Mutating a nanobody against a STAS/SEC14 domain-containing protein

The target is a STAS/SEC14 domain-containing protein from Hymenobacter, or possibly one domain of it: MVQRTLNSDPYLTLTYDPDHDWLYADWHGQVDSEDVMTGSVNLLNALRRAQCAKVLNNNTNLSGLWADAAIWGAEELLPKLYEAGCRYFAWVYSPETYSRLSTEIIIEHTRAGIVIRTFDDLDAAGTWLDQVQPAPQFEAHTQA

The starting nanobody, numbered sequentially rather than by an antibody scheme: EVQLVESGGGLVQAGGSLRLSCVASGISIKHSLMAWYRQPPGNERDWVATIILKYTRYADSVKGRFTVSRDNAKNTLYLQMNSLEPEDTATYYCWDQFNDIWGQGTLVTVSS

In silico complex, binder last:
Amino acid sequence: MVQRTLNSDPYLTLTYDPDHDWLYADWHGQVDSEDVMTGSVNLLNALRRAQCAKVLNNNTNLSGLWADAAIWGAEELLPKLYEAGCRYFAWVYSPETYSRLSTEIIIEHTRAGIVIRTFDDLDAAGTWLDQVQPAPQFEAHTQA
Amino acid sequence: EVQLVESGGGLVQAGGSLRLSCVASGISIKHSLMAWYRQPPGNERDWVATIILKYTRYADSVKGRFTVSRDNAKNTLYLQMNSLEPEDTATYYCWDQFNDIWGQGTLVTVSS
Repeated sequence: MVQRTLNSDPYLTLTYDPDHDWLYADWHGQVDSEDVMTGSVNLLNALRRAQCAKVLNNNTNLSGLWADAAIWGAEELLPKLYEAGCRYFAWVYSPETYSRLSTEIIIEHTRAGIVIRTFDDLDAAGTWLDQVQPAPQFEAHTQA
Repeated sequence: EVQLVESGGGLVQAGGSLRLSCVASGISIKHSLMAWYRQPPGNERDWVATIILKYTRYADSVKGRFTVSRDNAKNTLYLQMNSLEPEDTATYYCWDQFNDIWGQGTLVTVSS
């Protein structure tokens, strides 16, 4: 049972939350595009292991310019996340200007079928993510 | 069929050069996070170099001597190894971290 950290990157902590059934990605520190691409591949592999449909992506402590990673993320990473089972992705913005701009690039270029919502507040992101995927309807299916 | 096949290993004297190749089939490596690792005899697998897009990184032990590169038209990853030392003796592996696929390795032996 993974209870704390799924990776060992200095700029990214990945945690599976079994109570909410989501992957929590907590980015921190000053990063460049290579750091973001490397961490994003670790996120993808963590999602493959967790087999959950939800990602809570927290950039509130992240700074740095990673525009090349943003384009790559939209075109290459997001389709792979969708293939791995991701359906909902809550994105909490960094307050730092260049990191916010990099996130906007992903939003403008995305073509994956993942529902992505952006937030300035982690609690709001978690609340939305908790509400967007209904439980399987096996009891209702039994006698409807 | 997805696979990575390394080649170019062999016996070389200290101070010499080798170029390793990693040919990918069944997948494109153009946008992948690709890495070279090496496993010295009787030791753990150690990171050597990473490439994604135009960005490269190197282990301190190989900086200035090794260069990783990619030919997208040939779907091939390269490792140019110069100024080889006996401690560079290892089996070298390529890893597509994006698709999580390893090659089978190619042996490099550097003699004094």

All structures and changes in binding described here are computed predictions, not measurements.

The first variant makes K54E and R57Y in the binder's CDR2, where Lys54 forms a salt bridge with target Asp68 and Arg57 another with target Glu34. The substitutions reduce predicted affinity. No reliable pose emerges, perhaps because positive charge is stripped from a loop facing acidic residues. The starting design remains the incumbent.

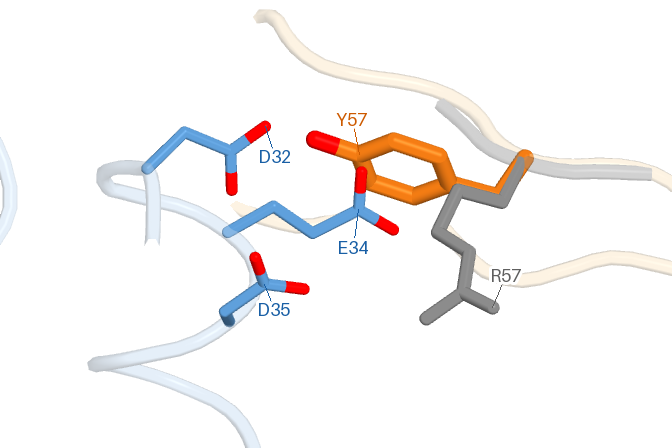
R57Y overlaid on the incumbent's pose near target Asp32, Glu34 and Asp35, with the old side chain gray, the new one orange and target residues blue. Each close-up shows one of several predicted models, with close polar atoms joined by dashes; the text goes by what most predictions agree on, which may be fewer bonds.

R57Q again replaces the arginine paired with target Glu34, while N99Y replaces a CDR3 asparagine hydrogen-bonded to target Lys80. Per the model, binding relative to the incumbent moves downward. The complex is too uncertain to show which mutation is responsible, and both are dropped.

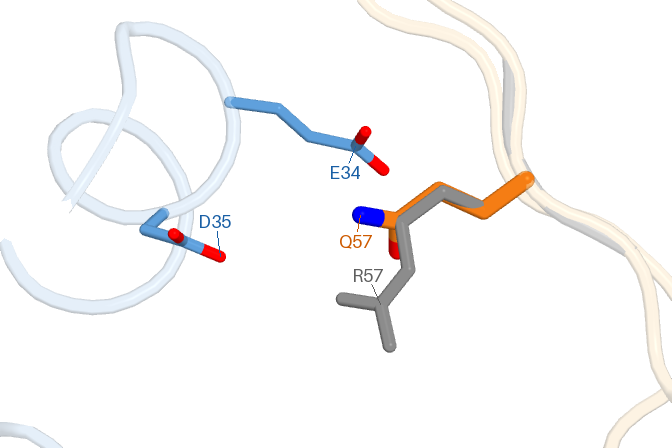
R57Q overlaid on the incumbent's pose near target Glu34 and Asp35.

L33Y changes a CDR1 leucine resting on target Thr38 and Val41. With it, Y55K changes a CDR2 tyrosine that lies against target Ser33, Glu34 and Met37 and hydrogen-bonds to Asp68. Predicted binding goes down. Without a dependable pose, the contacts offer no explanation, and the incumbent stays.

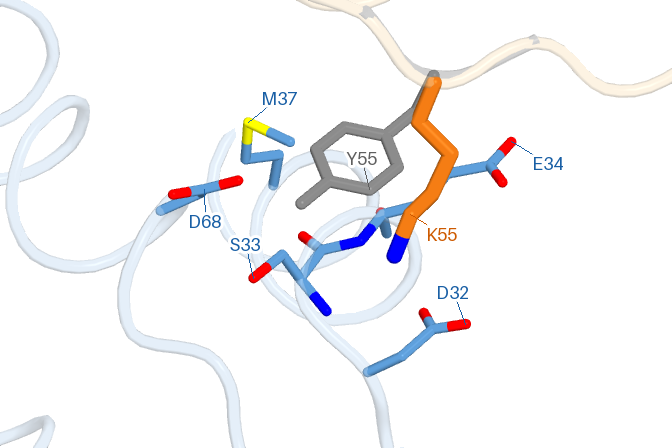
Y55K overlaid on the incumbent's pose among target Asp32, Ser33, Glu34, Met37 and Asp68.

H31R, Y55Q and F98L span all three CDRs. His31 touches target Glu76 and makes a backbone hydrogen bond to Trp72, Tyr55 sits as before, and Phe98 lies among target Leu44, Trp72, Glu76, Leu77 and Lys80. Where these mutations are made, predicted affinity climbs steeply, giving a new incumbent. Arg31 adds salt bridges to target Glu75 and Glu76, and Gln55 hydrogen-bonds to target Glu34, Asp35 and Thr38. Leu98 keeps a backbone bond to target Arg48 but gives up the ring's packing, and Arg57 leaves target Glu34. Better pairing with the acidic surface plausibly outweighs these losses, though no mutation can be credited alone.

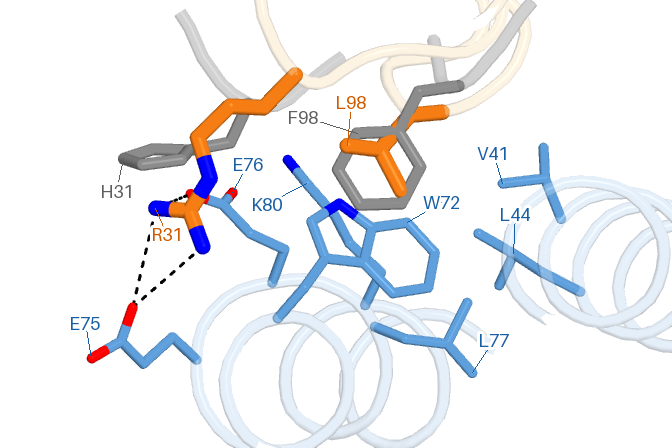
F98L and H31R with target Leu44, Trp72, Glu75, Glu76, Leu77 and Lys80.

R31W replaces the arginine bridging target Glu75 and Glu76, and L33R the leucine on target Thr38 and Val41. If both are introduced, binding is expected to weaken greatly, so neither is kept. No trustworthy pose is found. Losing the salt bridges and pushing a charge against valine could each be costly.

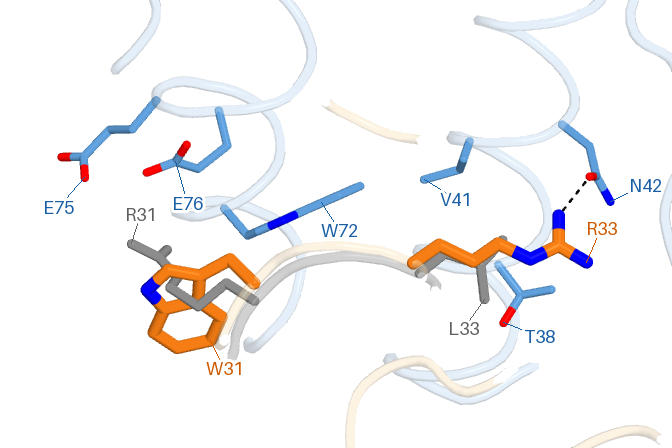
R31W and L33R with target Thr38, Val41, Trp72, Glu75 and Glu76.

I52D alters a CDR2 isoleucine touching target Met37, and N99H the asparagine bonded to target Lys80. There is reason to expect that the pair makes binding weaker, and the incumbent stands. Asp52 touches target Thr38 instead, and His99 meets Lys80 without a hydrogen bond. Lys54 gains salt bridges to target Asp32 and Asp35, but Arg31 loses its bridge to target Glu75. A carboxylate is probably a poor substitute for a hydrophobic group beside methionine.

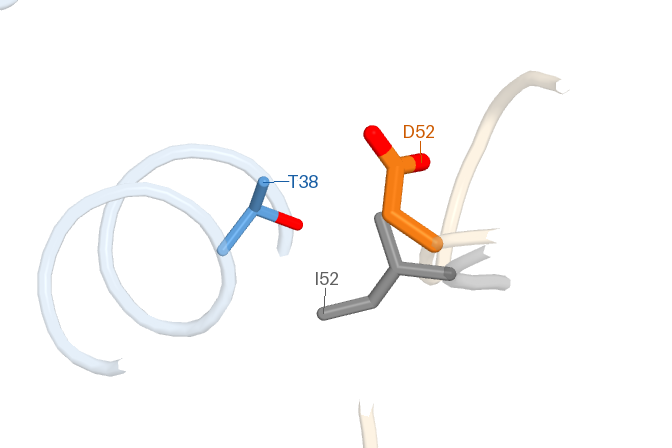
I52D beside target Thr38, with the incumbent overlaid on the variant's pose.

L53I changes a CDR2 leucine lying against target Glu34 and Met37, and Q97M a CDR3 glutamine with backbone bonds to target Asn45 and Arg48. The substitutions enhance predicted affinity, and this variant becomes the incumbent. Ile53 retains Met37, while Met97 keeps the Asn45 bond and reaches target Val41. Leu33 also gains target Met37 and Trp72. Broader hydrophobic contact may be the reason, since Gln55 meanwhile loses its bonds to target Asp35 and Thr38.

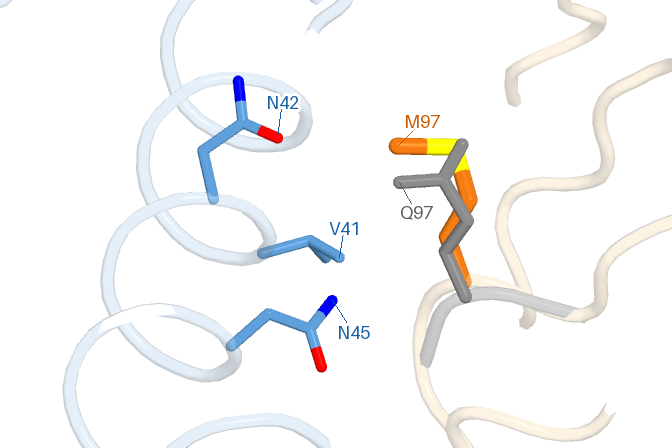
Q97M with target Val41, Asn42 and Asn45.

The next variant carries L33P and L98Y. Leu33 now contacts target Met37, Thr38, Val41 and Trp72, and Leu98 rests against target Trp72 and Lys80. Modelled binding moves sharply downward, and both mutations are discarded. The pose is unresolved, although proline could distort CDR1 and tyrosine brings a hydroxyl toward a partly nonpolar site.

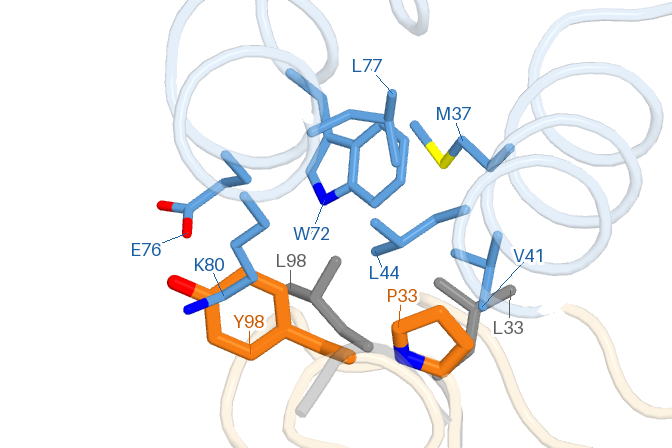
L98Y and L33P overlaid on the incumbent's pose near target Met37, Val41, Leu44, Trp72 and Leu77.

L33Y and L98W replace the same two leucines, both touching target Trp72, with aromatic residues. Predicted binding goes far down, leaving the incumbent in place. Tyr33 hydrogen-bonds to Trp72, and Trp98 spreads across target Val41, Leu44, Trp72, Glu76, Leu77 and Lys80. Yet Arg31 loses its backbone bond to Trp72 and its bridge to target Glu75. The rings may gain their contacts by displacing a more valuable one.

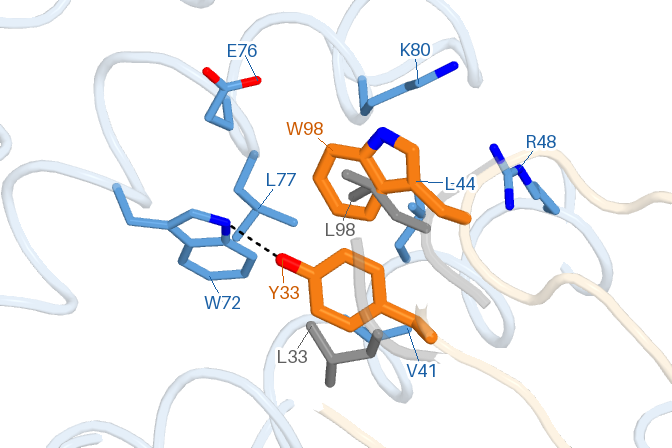
L98W and L33Y with target Val41, Leu44, Arg48, Trp72, Leu77 and Lys80.

I53F enlarges the residue on target Met37, and Q55K charges one hydrogen-bonded to target Asp32 and Glu34. With these mutations, predicted affinity climbs, and both pass into a new incumbent. Phe53 spans target Met37 and Trp72, and Lys55 forms salt bridges with target Asp32 and Asp35. Arg57 now lies against target Pro10 and Thr38. Both the ring and the charge appear well matched to their surroundings. Lys55 also appeared in the less favorable L33Y variant of the starting design, a reminder that an outcome belongs to the whole combination.

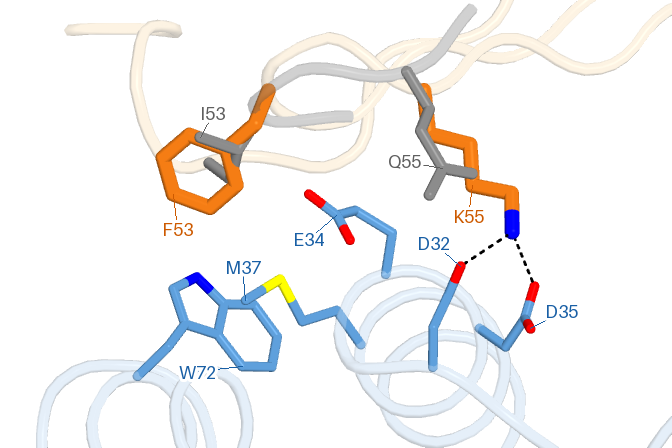
Q55K and I53F with target Asp32, Glu34, Asp35, Met37 and Trp72.

F53L removes the ring spanning target Met37 and Trp72, while L98I reshapes the leucine against target Trp72 and Lys80. If they are introduced, binding is predicted to weaken markedly, so the incumbent holds. Leu53 reaches only Met37, whereas Ile98 keeps its neighbors and adds target Val41. The lost Trp72 contact may matter, as may isoleucine's branching near the backbone, but these small changes do not fully explain so large a drop.

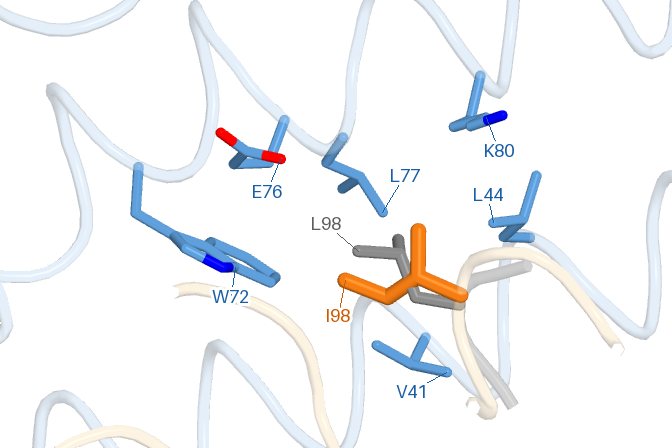
L98I among target Val41, Leu44, Trp72, Glu76, Leu77 and Lys80.

L33I, R57K and D100L come together. Leu33 touches target Thr38 and Val41, Arg57 contacts target Pro10 and Thr38 and bridges to Asp35, and Asp100 in CDR3 lies against target Arg48. There is reason to expect much weaker binding, and none is retained. Ile33 adds target Met37 and Leu100 adds target Asn45, but Lys57 finds no lasting partner. Lysine may lack the reach of arginine's broad guanidinium group, and Leu100 gives up a negative charge beside Arg48.

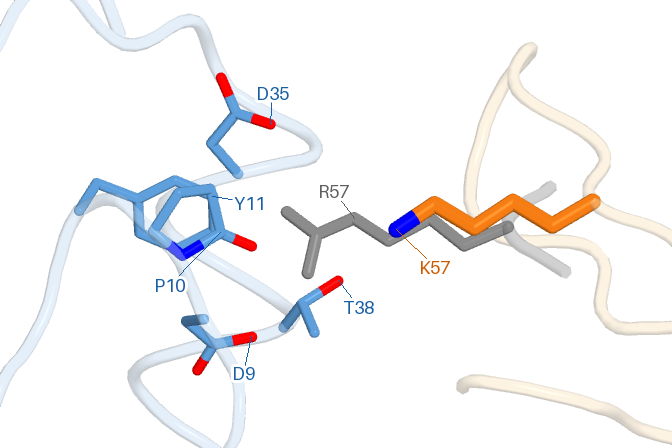
R57K near target Asp9, Pro10, Tyr11, Asp35 and Thr38.

L33R and F53H put polar side chains where leucine meets target Thr38 and Val41 and phenylalanine meets target Met37 and Trp72. The substitutions greatly reduce predicted affinity and are dropped. No convincing pose forms, consistent with this patch preferring nonpolar partners.

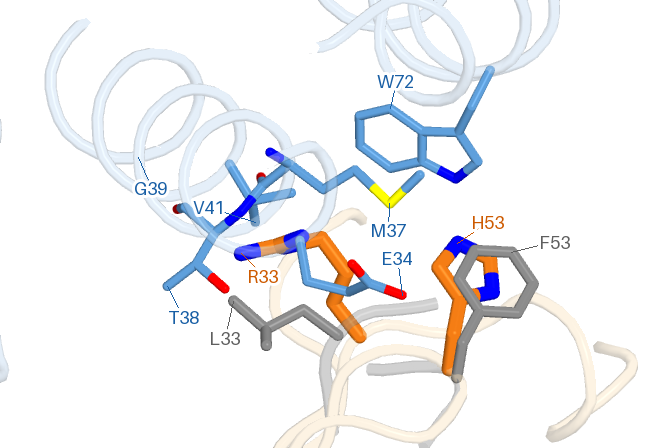
L33R and F53H overlaid on the incumbent's pose near target Met37, Thr38, Val41 and Trp72.

R31V shortens the residue paired with target Glu75 and Glu76, and F53Y adds a hydroxyl to the ring on target Met37 and Trp72. Per the model, binding moves far below that of the incumbent, which stays. The binder shifts, leaving Val31 only grazing the target, while Tyr53 trades Trp72 for target Glu34 and Asp68. Lys55 loses its bridge to target Asp35. The new hydrogen bond from Tyr53 to Asp68 apparently cannot repay the lost charge pairs.

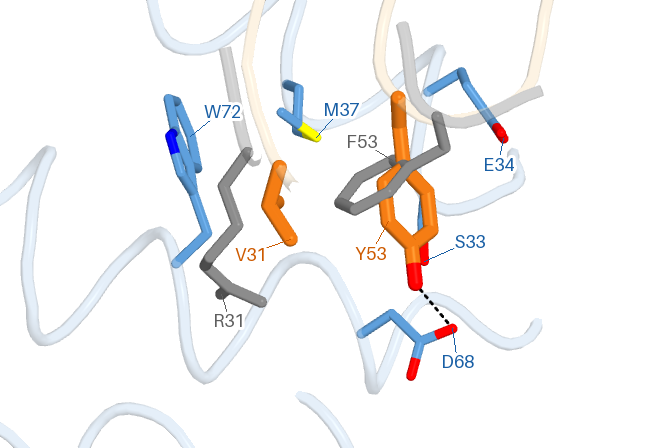
R31V and F53Y near target Glu34, Met37, Asp68 and Trp72, with the incumbent overlaid on the variant's pose.

T50I alters a CDR2 threonine with no consistent target contact, and D100E lengthens the aspartate beside target Arg48. Predicted binding goes down steeply, and neither is kept. No reliable pose is available, and the contacts do not explain why such modest changes cost so much.

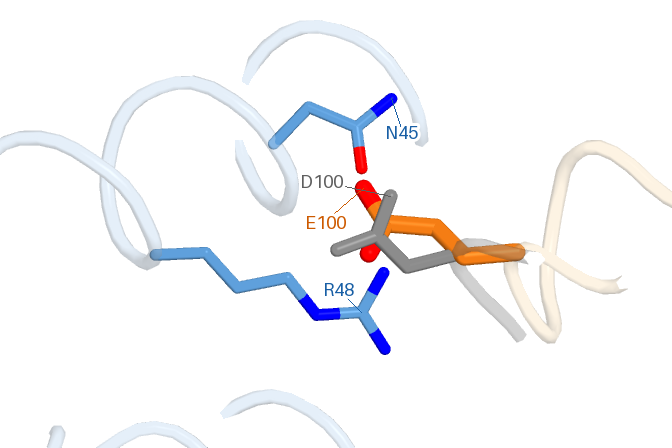
D100E with target Asn45 and Arg48.

L33I returns alongside K55W and M97I. Leu33 rests on target Thr38 and Val41, Lys55 bridges target Asp32 and Asp35, and Met97 makes backbone bonds to target Asn45 and Arg48. Where these mutations are made, predicted affinity falls a long way, and the incumbent remains. In a shifted pose, Ile33 exchanges Thr38 for target Trp72, Trp55 lies on target Glu34 and Met37, and Ile97 touches target Leu6 and Val41 but loses the Asn45 bond. The added packing probably fails to replace the lost polar interactions.

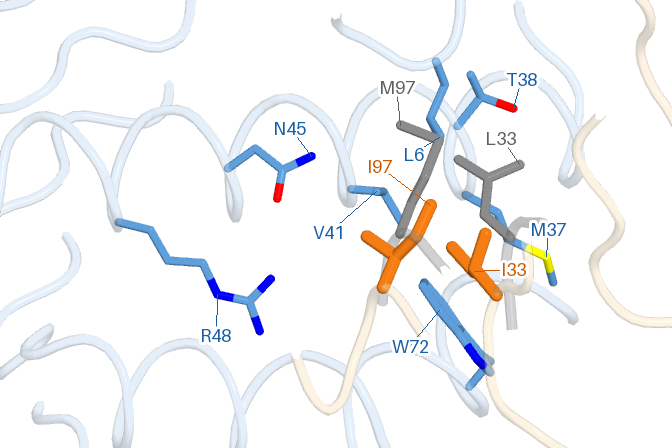
M97I and L33I with target Leu6, Thr38, Val41, Asn45, Arg48 and Trp72.

R57K is paired with W95M. Arg57 contacts target Pro10, Asp35 and Thr38, and Trp95 in CDR3 leans on target Asn45. If both are introduced, binding is expected to weaken severely, so they are set aside. Neither new residue holds a contact, and the bridge from Lys55 to target Asp35 and the bond from Met97 to target Asn45 also disappear. The larger originals may help seat their neighbors.

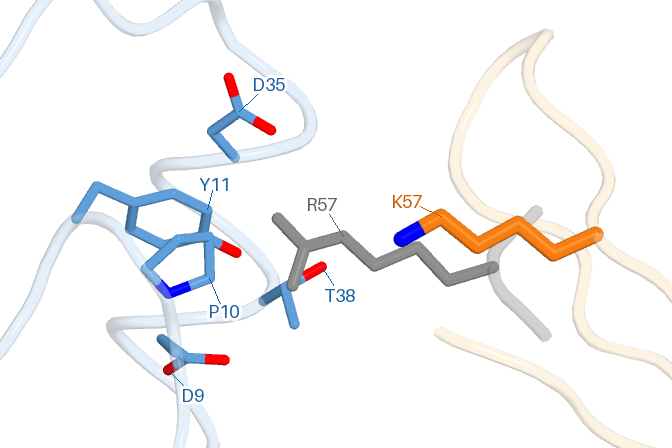
R57K near target Asp9, Pro10, Tyr11, Asp35 and Thr38.

The best design overall carries H31R, L53F, Y55K, Q97M and F98L. It has a confidently modelled interface and is predicted to bind far better than the starting nanobody: EVQLVESGGGLVQAGGSLRLSCVASGISIKRSLMAWYRQPPGNERDWVATIIFKKTRYADSVKGRFTVSRDNAKNTLYLQMNSLEPEDTATYYCWDMLNDIWGQGTLVTVSS

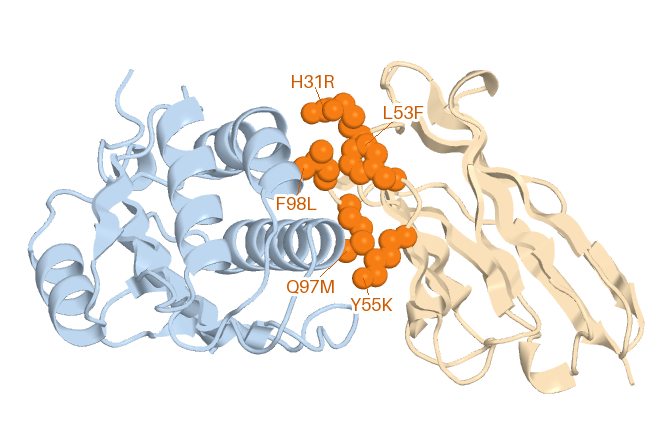
The final complex, with the target pale blue, the binder pale orange and side chains that differ from the start as orange spheres.

The predictions favor a binder with a hydrophobic center flanked by positive charges. On one side, Arg31 pairs with target Glu75 and Glu76. On the other, Lys55 pairs with target Asp32 and Asp35, and Arg57 with Asp35. Between them, Leu33 covers target Thr38 and Val41, while Ile52 and Phe53 cover target Met37 and Trp72. In CDR3, the favored arrangement has Met97 and a moderately sized Leu98 making backbone bonds along the target's Asn45 and Arg48, supported by Trp95 on Asn45, Asn99 on Lys80 and Asp100 on Arg48.

The predictions disfavor removing the flanking charges, substituting lysine for Arg57, placing polar groups at binder positions 52 and 53, and exchanging either Leu33 or Leu98, even for isoleucine or a ring that touches more of the target. Because every variant combines mutations, these preferences are inferred from patterns rather than established one residue at a time.